Target, a DUF5648 domain-containing protein from Catellatospora chokoriensis: MPSSGYPVQSRISSAQTGAPQTPSGSTTALLRMYNPVSRDHLYTTSAAERDNAVADFGYVDEGVACQVFATASTGTIPLLRVYKPATGDHFYTTAAAERDNAVATHGYVEEGVACHVYPNK

Starting design, a 72-residue minibinder: MLRIRIVLRRLPDGDIEATVTATKDGEPPFTVTETFSANPDGRYNLAEILMMQPALDHFPEEPEDVVVEIVR

Backbone model:
């Protein structure tokens, strides 16, 4: 969907990622599904949402993408989800400004917090 | 000492291939590759965030360094 051929970028970060010295709380599976028609990846910690997407919306279950946090845990930040009905596309960001811009100018609808993750700064 | 390197490649179909390598002294390196849809603005935010998660699950400690490289 995004255009191909945008400039190659290099980014190097020496900052810590925000990961604690010992993970606290329990993690949960972040489930991944793929719709081959819209070419959309859907991520959720909800097995009910995964089952519904597979049963009714043409998604194929792709299993567990990784372990994340369902609620705020020490050192984690929310991963925000937005959805564009016109294209069937989900977009994820930890930056509230990106979420707000997608909603205001690109036809996305806010879908709240998908999960909590360690930041990648 | 734990180091994490994430390499992002744009594929011909527009998707993003992300490979994380976590390297810890005295341990075999840990490597995972996944494919992601590109963000609308061509940004790699989701891939960077999600590739950190398995690396930190595997070596649950504060990394000395995190490097993200974007290649074509």
């Amino acid at each position: 969907m995004p255009s191909s051929g945008y400039p190659v970028q290099s980014r190097i970060s020496s900052a810590q990622t925000g990961a604690p010295q010992t993970p606290s709380g329990s993690t949960t599976a972040l489930l991944r599904m793929y719709n081959p028609v819209s070419r959309d990846h859907l991520y959720t910690t909800s097995a009910a949402e995964r089952d519904n997407a597979v049963a009714d919306f043409g998604y194929v279950d792709e299993g567990v993408a990784c372990q994340v946090f369902a609620t705020a845990s020490t050192g984690t930040i929310p991963l925000l989800r937005v959805y564009k009905p016109a294209t069937g596309d989900h977009f994820y960001t930890t930056a509230a400004a990106e979420r707000d811009n997608a909603v205001a100018t690109h036809g996305y609808v806010e879908e709240g917090v998908a999960c909590h993750v360690y930041p990648n700064k | 000492m734990l180091r994490i390197r994430i390499v992002l490649r744009r594929l011909p179909d527009g998707d993003i291939e992300a490979t994380v390598t976590a390297t810890k002294d005295g341990e075999p390196p840990f490597t995972v590759t996944e494919t992601f849809s590109a963000n609308p603005d061509g940004r790699y935010n989701l891939a960077e965030i999600l590739m950190m998660q398995p690396a930190l699950d595997h070596f649950p400690e504060e990394p000395e360094d995190v490097v993200v490289e974007i290649v074509r």

The site is built largely from strands. The binder's helix lies against the target's Leu30, Tyr43, Tyr92, Val117 and Tyr118, while a binder loop reaches the target's Phe91 and Tyr108. Salt bridges join the binder's Asp15, Glu34 and Arg43 to the target's Arg39, Arg32 and Glu98, respectively. All structures and changes in binding described here are computed, and none has been checked by experiment. Each round makes substitutions in the best binder so far, called the reference.

Round 1 tries Asp13→Asn + Thr35→Tyr + Ile49→Arg, and computed binding goes down. No reliable pose emerges. Loop residue 13 and strand residue 35 only graze the target, but Ile49, in the helix, rests on the target's Thr94 and Val117. A charged side chain may suit that partly hydrophobic patch poorly.

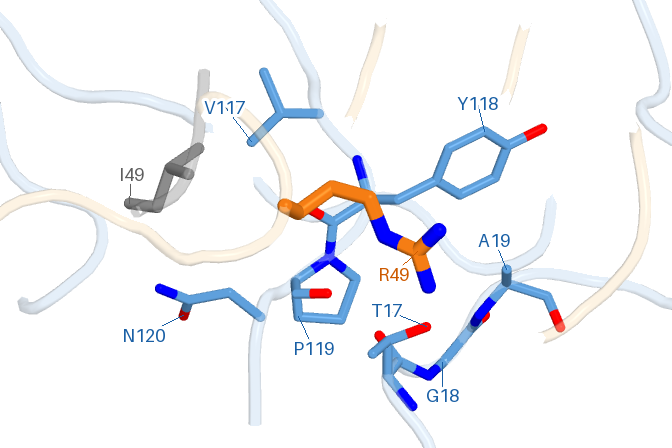
Ile49→Arg on the reference pose near the target's Val117 and Tyr118, with the old side chain gray, the new one orange and target residues blue. Throughout, dashed lines are the polar contacts of just the one model drawn; the discussion ignores those that don't recur across predictions.

With Tyr44→Val + Pro60→Ile + Asp65→Ser in round 2, computed binding falls and the pose is uncertain. Helix residue 44 and loop residue 65 have no stable partner, and Pro60, also in a loop, just brushes the target's Gln21. These contacts do not explain the loss.

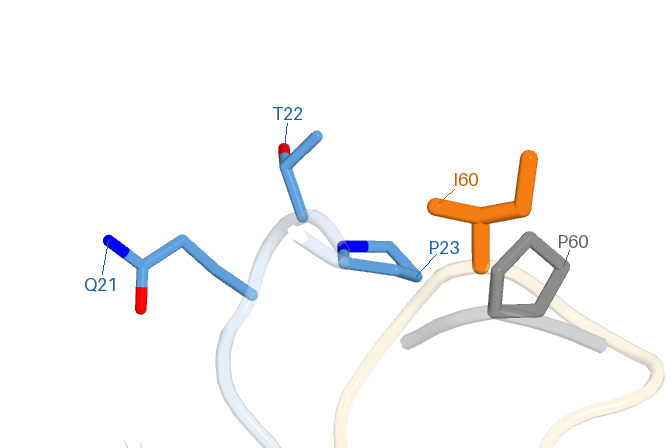
Pro60→Ile on the reference pose, beside the target's Gln21, Thr22 and Pro23.

Round 3, Tyr44→Glu + Ile49→Phe, lowers computed binding, leaving no trustworthy pose. Of these helix positions, only 49 touches the target steadily. Phenylalanine keeps it hydrophobic, but a ring may not fit where isoleucine does; the change at 44 could also be responsible.

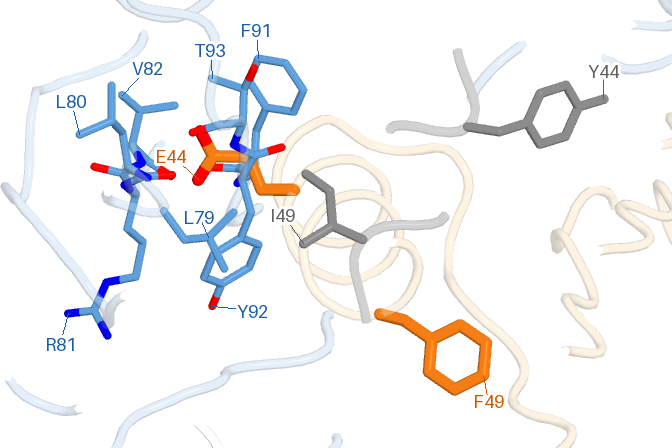
Ile49→Phe and Tyr44→Glu on the reference pose, with the target's Leu79, Phe91 and Tyr92.

Val68→Met, in round 4, leaves computed binding about level. The pose shifts, but neither side chain on this fourth strand holds a contact with the target. The starting design remains the reference.

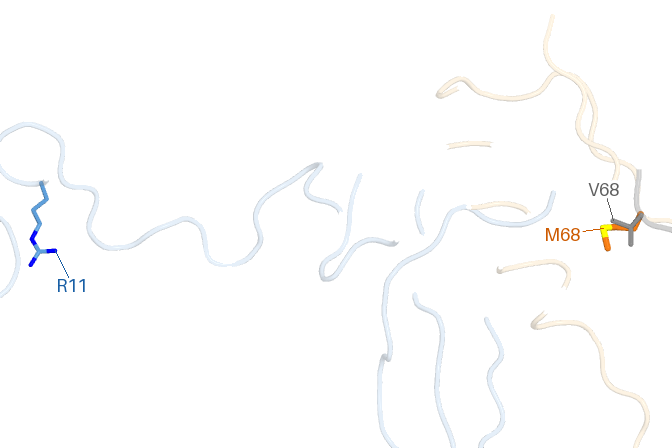
Val68→Met near the target's Arg11.

In round 5, Ile70→His sends computed binding up and becomes the reference. The pose moves, yet this position, on the same strand, has no lasting contact before or after, so the contacts leave the gain unexplained.

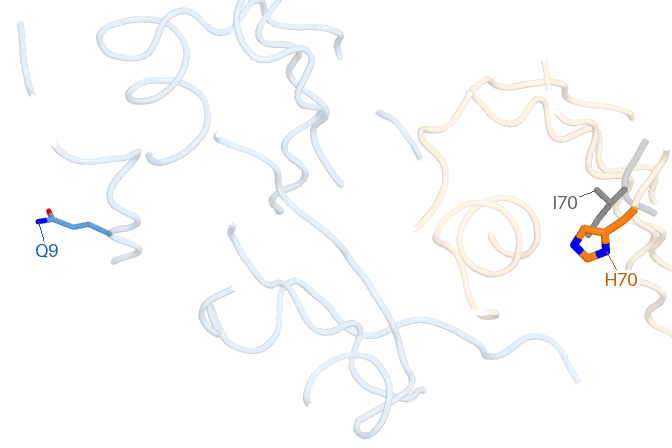
Ile70→His near the target's Gln9.

Round 6 combines Glu34→Thr + Leu50→Ile + Asp57→Pro. Computed binding drops, with no dependable pose. Strand residue 34 now scarcely reaches the target's Arg32, and Asp57 has no steady partner, but Leu50 sits against the target's Leu30 and Tyr43. Isoleucine branches closer to the backbone and may spoil that fit, while proline at 57 could distort the helix.

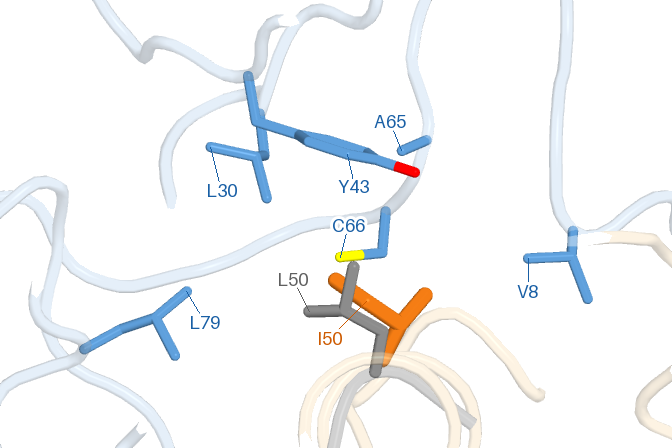
Leu50→Ile among the target's Leu30, Tyr43 and Cys66.

For Arg43→Gln + Ile49→Phe + Met52→Gln, round 7, computed binding goes down sharply and no pose is convincing. Loop residue Arg43 only skims the target's Glu98 in this reference, whereas the helix's Met52 leans on the target's Asn120. Phe49 appears in a second setback, which casts suspicion on it without isolating it.

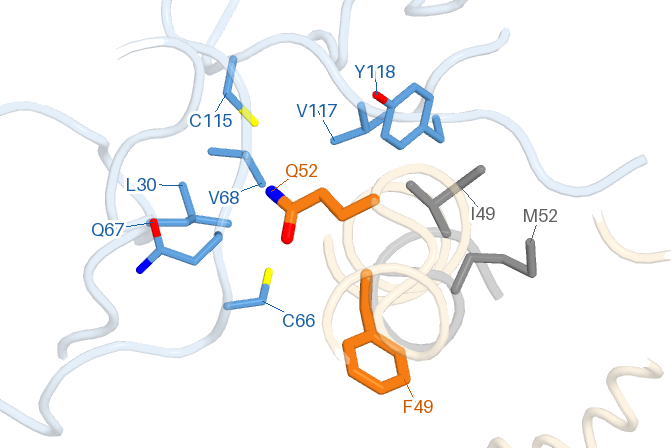
Ile49→Phe and Met52→Gln on the reference pose, with the target's Cys66, Val117 and Tyr118.

Round 8 brings Pro40→Gln + Glu62→Pro, and computed binding rises, giving a new reference. Both positions are in loops. Proline at 40 lies against the target's Tyr108, and glutamine's amide hydrogen-bonds to it instead. Residue 62 stays clear of the target, while the shifted pose brings the binder's Ile49 onto the target's Pro119. Either substitution could contribute.

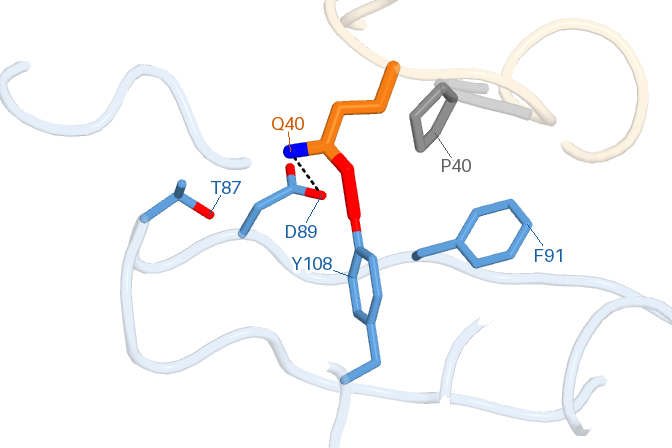
Pro40→Gln beside the target's Asp89, Phe91 and Tyr108.

Glu34→Tyr + Pro60→Thr, in round 9, produces a large fall in computed binding and no reliable pose. In this reference Glu34 forms a salt bridge with the target's Arg32, which tyrosine cannot do. The ring's bulk may matter more than the missing charge, or the loop may suffer without Pro60, although that residue has no firm target contact.

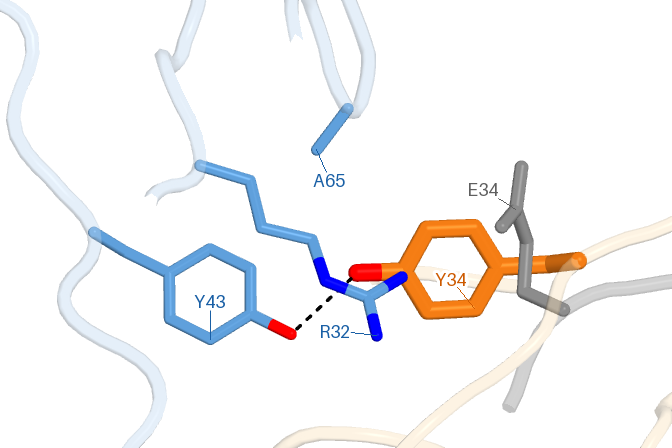
Glu34→Tyr near the target's Arg32, Tyr43 and Ala65.

Round 10 tests Asp41→Leu + Leu56→Ile + Pro63→Leu, and computed binding hardly moves. In the loops, Leu41 settles on the target's Phe91 and His106, and Leu63 reaches its Gly75, Tyr118 and Pro119. Ile56 keeps the helix touching the target's Tyr118. However, the binder's Ile49 and Met52 both leave the target's Asn120, and Ile49 also leaves its Pro119. Gains and losses seem to cancel, and the reference stands.

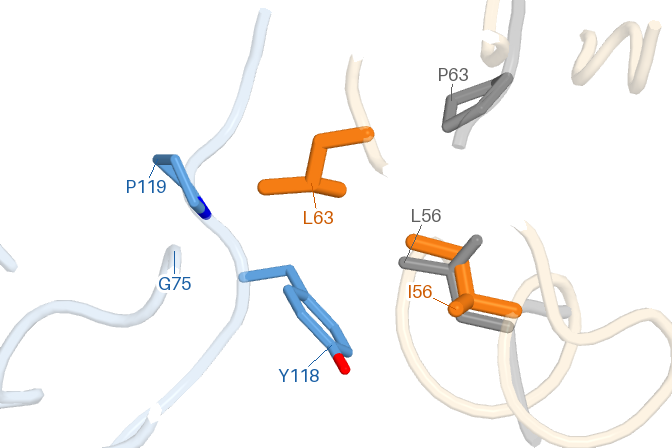
Pro63→Leu and Leu56→Ile, with the old binder laid onto the new pose, beside the target's Gly75, Tyr118 and Pro119.

After Leu50→Glu + Leu56→Ile in round 11, computed binding is lower. Glu50 gains a salt bridge to the target's Arg32 and a hydrogen bond to its Tyr43, but gives up leucine's packing on its Leu30 and Cys66. The pose shifts and Ile56 loses the target's Tyr118. Since Ile56 was tolerated in round 10, the likelier cause is a charge placed in a hydrophobic patch.

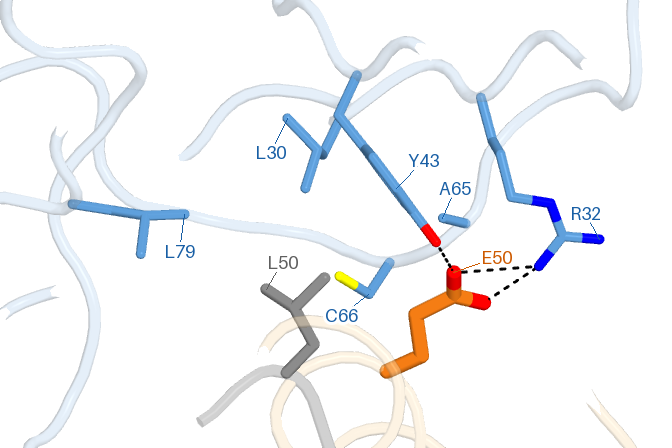
Leu50→Glu among the target's Leu30, Arg32, Tyr43 and Cys66.

Round 12 alters the helix with Asn45→Arg + Leu46→Ile + Leu56→Thr, and computed binding declines. Arg45 makes a salt bridge with the target's Glu98, and Thr56 still touches its Tyr118. Ile46 keeps the target's Tyr43 and Tyr92 but no longer reaches its Leu79, and the binder's Ile49 slides from the target's Pro119 and Asn120 to that leucine. The new ion pair apparently fails to repay the rearranged packing.

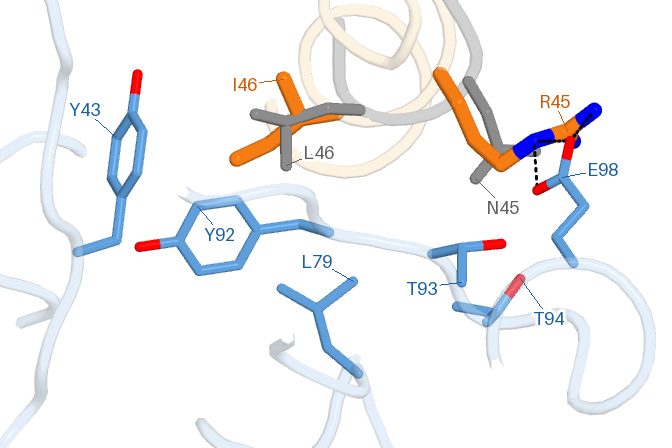
Leu46→Ile and Asn45→Arg, with the target's Tyr43, Leu79, Tyr92 and Glu98.

Round 13 is Asn45→Glu + Asp57→Asn + His70→Ile. Computed binding goes up, and this variant becomes the reference. Asn57 gives the helix a new hydrogen bond to the backbone of the target's Gln67. Ile70, which reverses round 5, now packs against the target's Gln9 and pairs with its backbone. These additions in a shifted pose may outweigh the expected repulsion between the binder's Glu45 and the target's nearby Glu98.

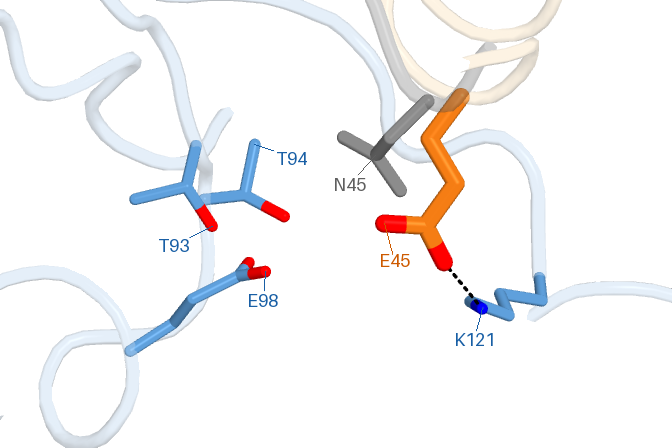
Asn45→Glu near the target's Thr93, Thr94 and Glu98.

With Gln53→Ser + Pro62→Ala in round 14, computed binding drops steeply and the pose becomes uncertain. Gln53 extends from the helix across the target's Cys66, Val117 and Tyr118, hydrogen-bonding to that tyrosine's backbone. Serine is probably too short to do the same. Pro62, by now resting on the target's Ala19, may be missed as well.

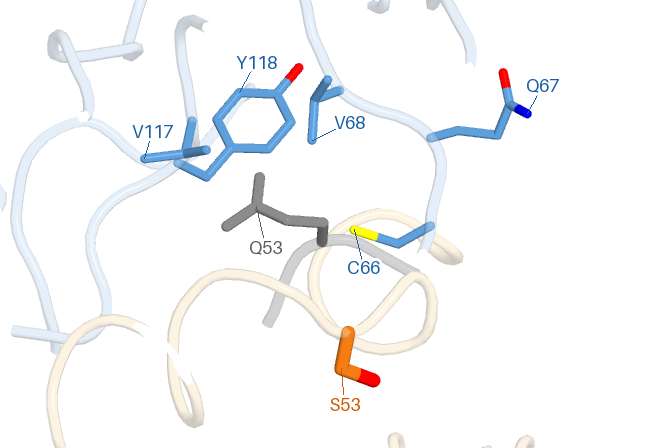
Gln53→Ser on the reference pose, beside the target's Cys66, Val117 and Tyr118.

Glu34→Gln + Pro54→Lys raises computed binding in round 15 and is carried forward. Glu34 only grazes the target's Ala65 in the reference, whereas Gln34 packs against its Arg32, so a negative charge here appears dispensable. Lys54 hydrogen-bonds to the backbone of the target's Ala65, and removing proline may relax the helix. As the pose adjusts, the binder's Glu45 gains hydrogen bonds to the target's Thr94.

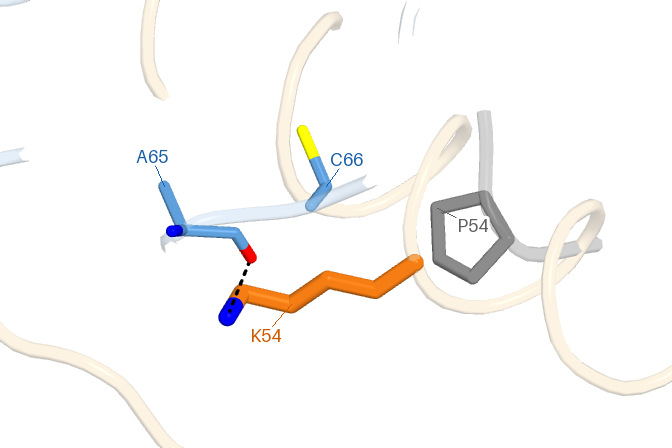
Pro54→Lys beside the target's Ala65 and Cys66.

In round 16, Leu56→Ala + Asn57→Asp brings computed binding down. Asp57 retains a hydrogen bond to the backbone of the target's Gln67, but Ala56 falls short of its Tyr118. The binder's Met52 also loses the target's Tyr118, Pro119 and Asn120, suggesting that Leu56 helps seat this part of the helix.

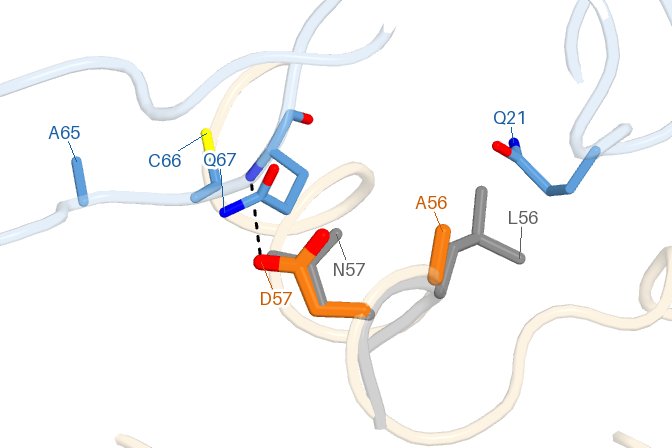
Asn57→Asp and Leu56→Ala, with the old binder laid onto the new pose, near the target's Cys66 and Gln67.

Round 17 introduces Ser37→Leu + Gln40→Tyr + Met52→Phe, and computed binding climbs, making this the reference. In the loop, Leu37 trades serine's hydrogen bond to the target's His41 for packing on its Tyr34, Arg39, Asp40 and His41. Gln40 had come to rest on the target's Asp89; Tyr40 instead nestles among its Phe91, Ala102, His106 and Tyr108. Phe52 keeps methionine's partners. Broader packing in this aromatic region plausibly helps, though the substitutions are not tested separately.

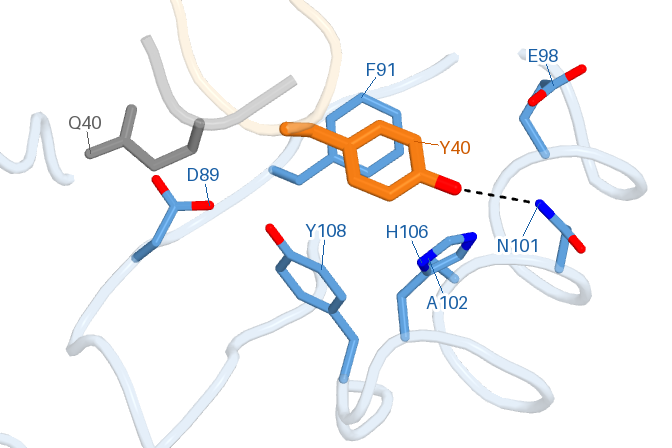
Gln40→Tyr among the target's Phe91, Ala102, His106 and Tyr108.

The round 17 design is the best overall, with a confidently modelled interface and computed binding far above the start. It carries Glu34→Gln + Ser37→Leu + Pro40→Tyr + Asn45→Glu + Met52→Phe + Pro54→Lys + Asp57→Asn + Glu62→Pro.

Final design: MLRIRIVLRRLPDGDIEATVTATKDGEPPFTVTQTFLANYDGRYELAEILMFQKALNHFPEPPEDVVVEIVR

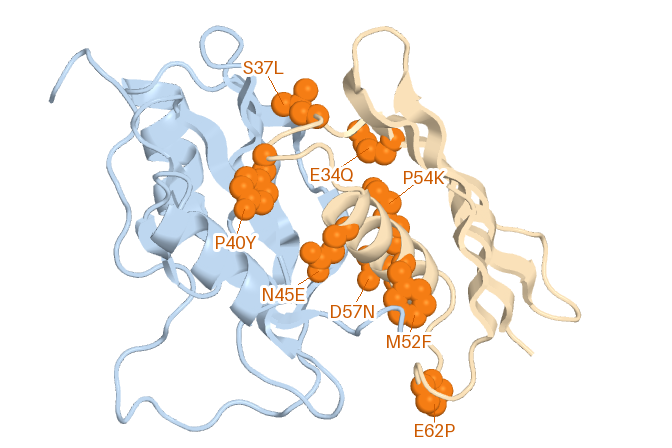
The final complex, target pale blue and binder pale orange, with side chains that differ from the start as orange spheres.

Against this target, the predictions favor a closely fitted hydrophobic helix face. The binder's Leu46, Ile49 and Leu50 cover the target's Leu30, Tyr43, Leu79, Tyr92 and Val117, while the binder's Phe52 and Leu56 rest on the target's Tyr118. Polar side chains at binder positions 53, 54 and 57, here glutamine, lysine and asparagine, supply hydrogen bonds to the target's backbone. In the loop, the predictions favor leucine at 37 and an aromatic ring at 40. Around the edges, the binder's Asp15 and Arg43 keep their salt bridges, Gln34 lies on the target's Arg32, and Glu45 hydrogen-bonds to the target's Thr93 and Thr94.

The predictions disfavor variants with a charge at binder position 49 or 50, a ring at 34 or 49, isoleucine at 46 or 50, or a small side chain at 53 or 56, although each was tried only alongside other substitutions. Above all, they favor preserving hydrophobic packing over trading it for a new salt bridge.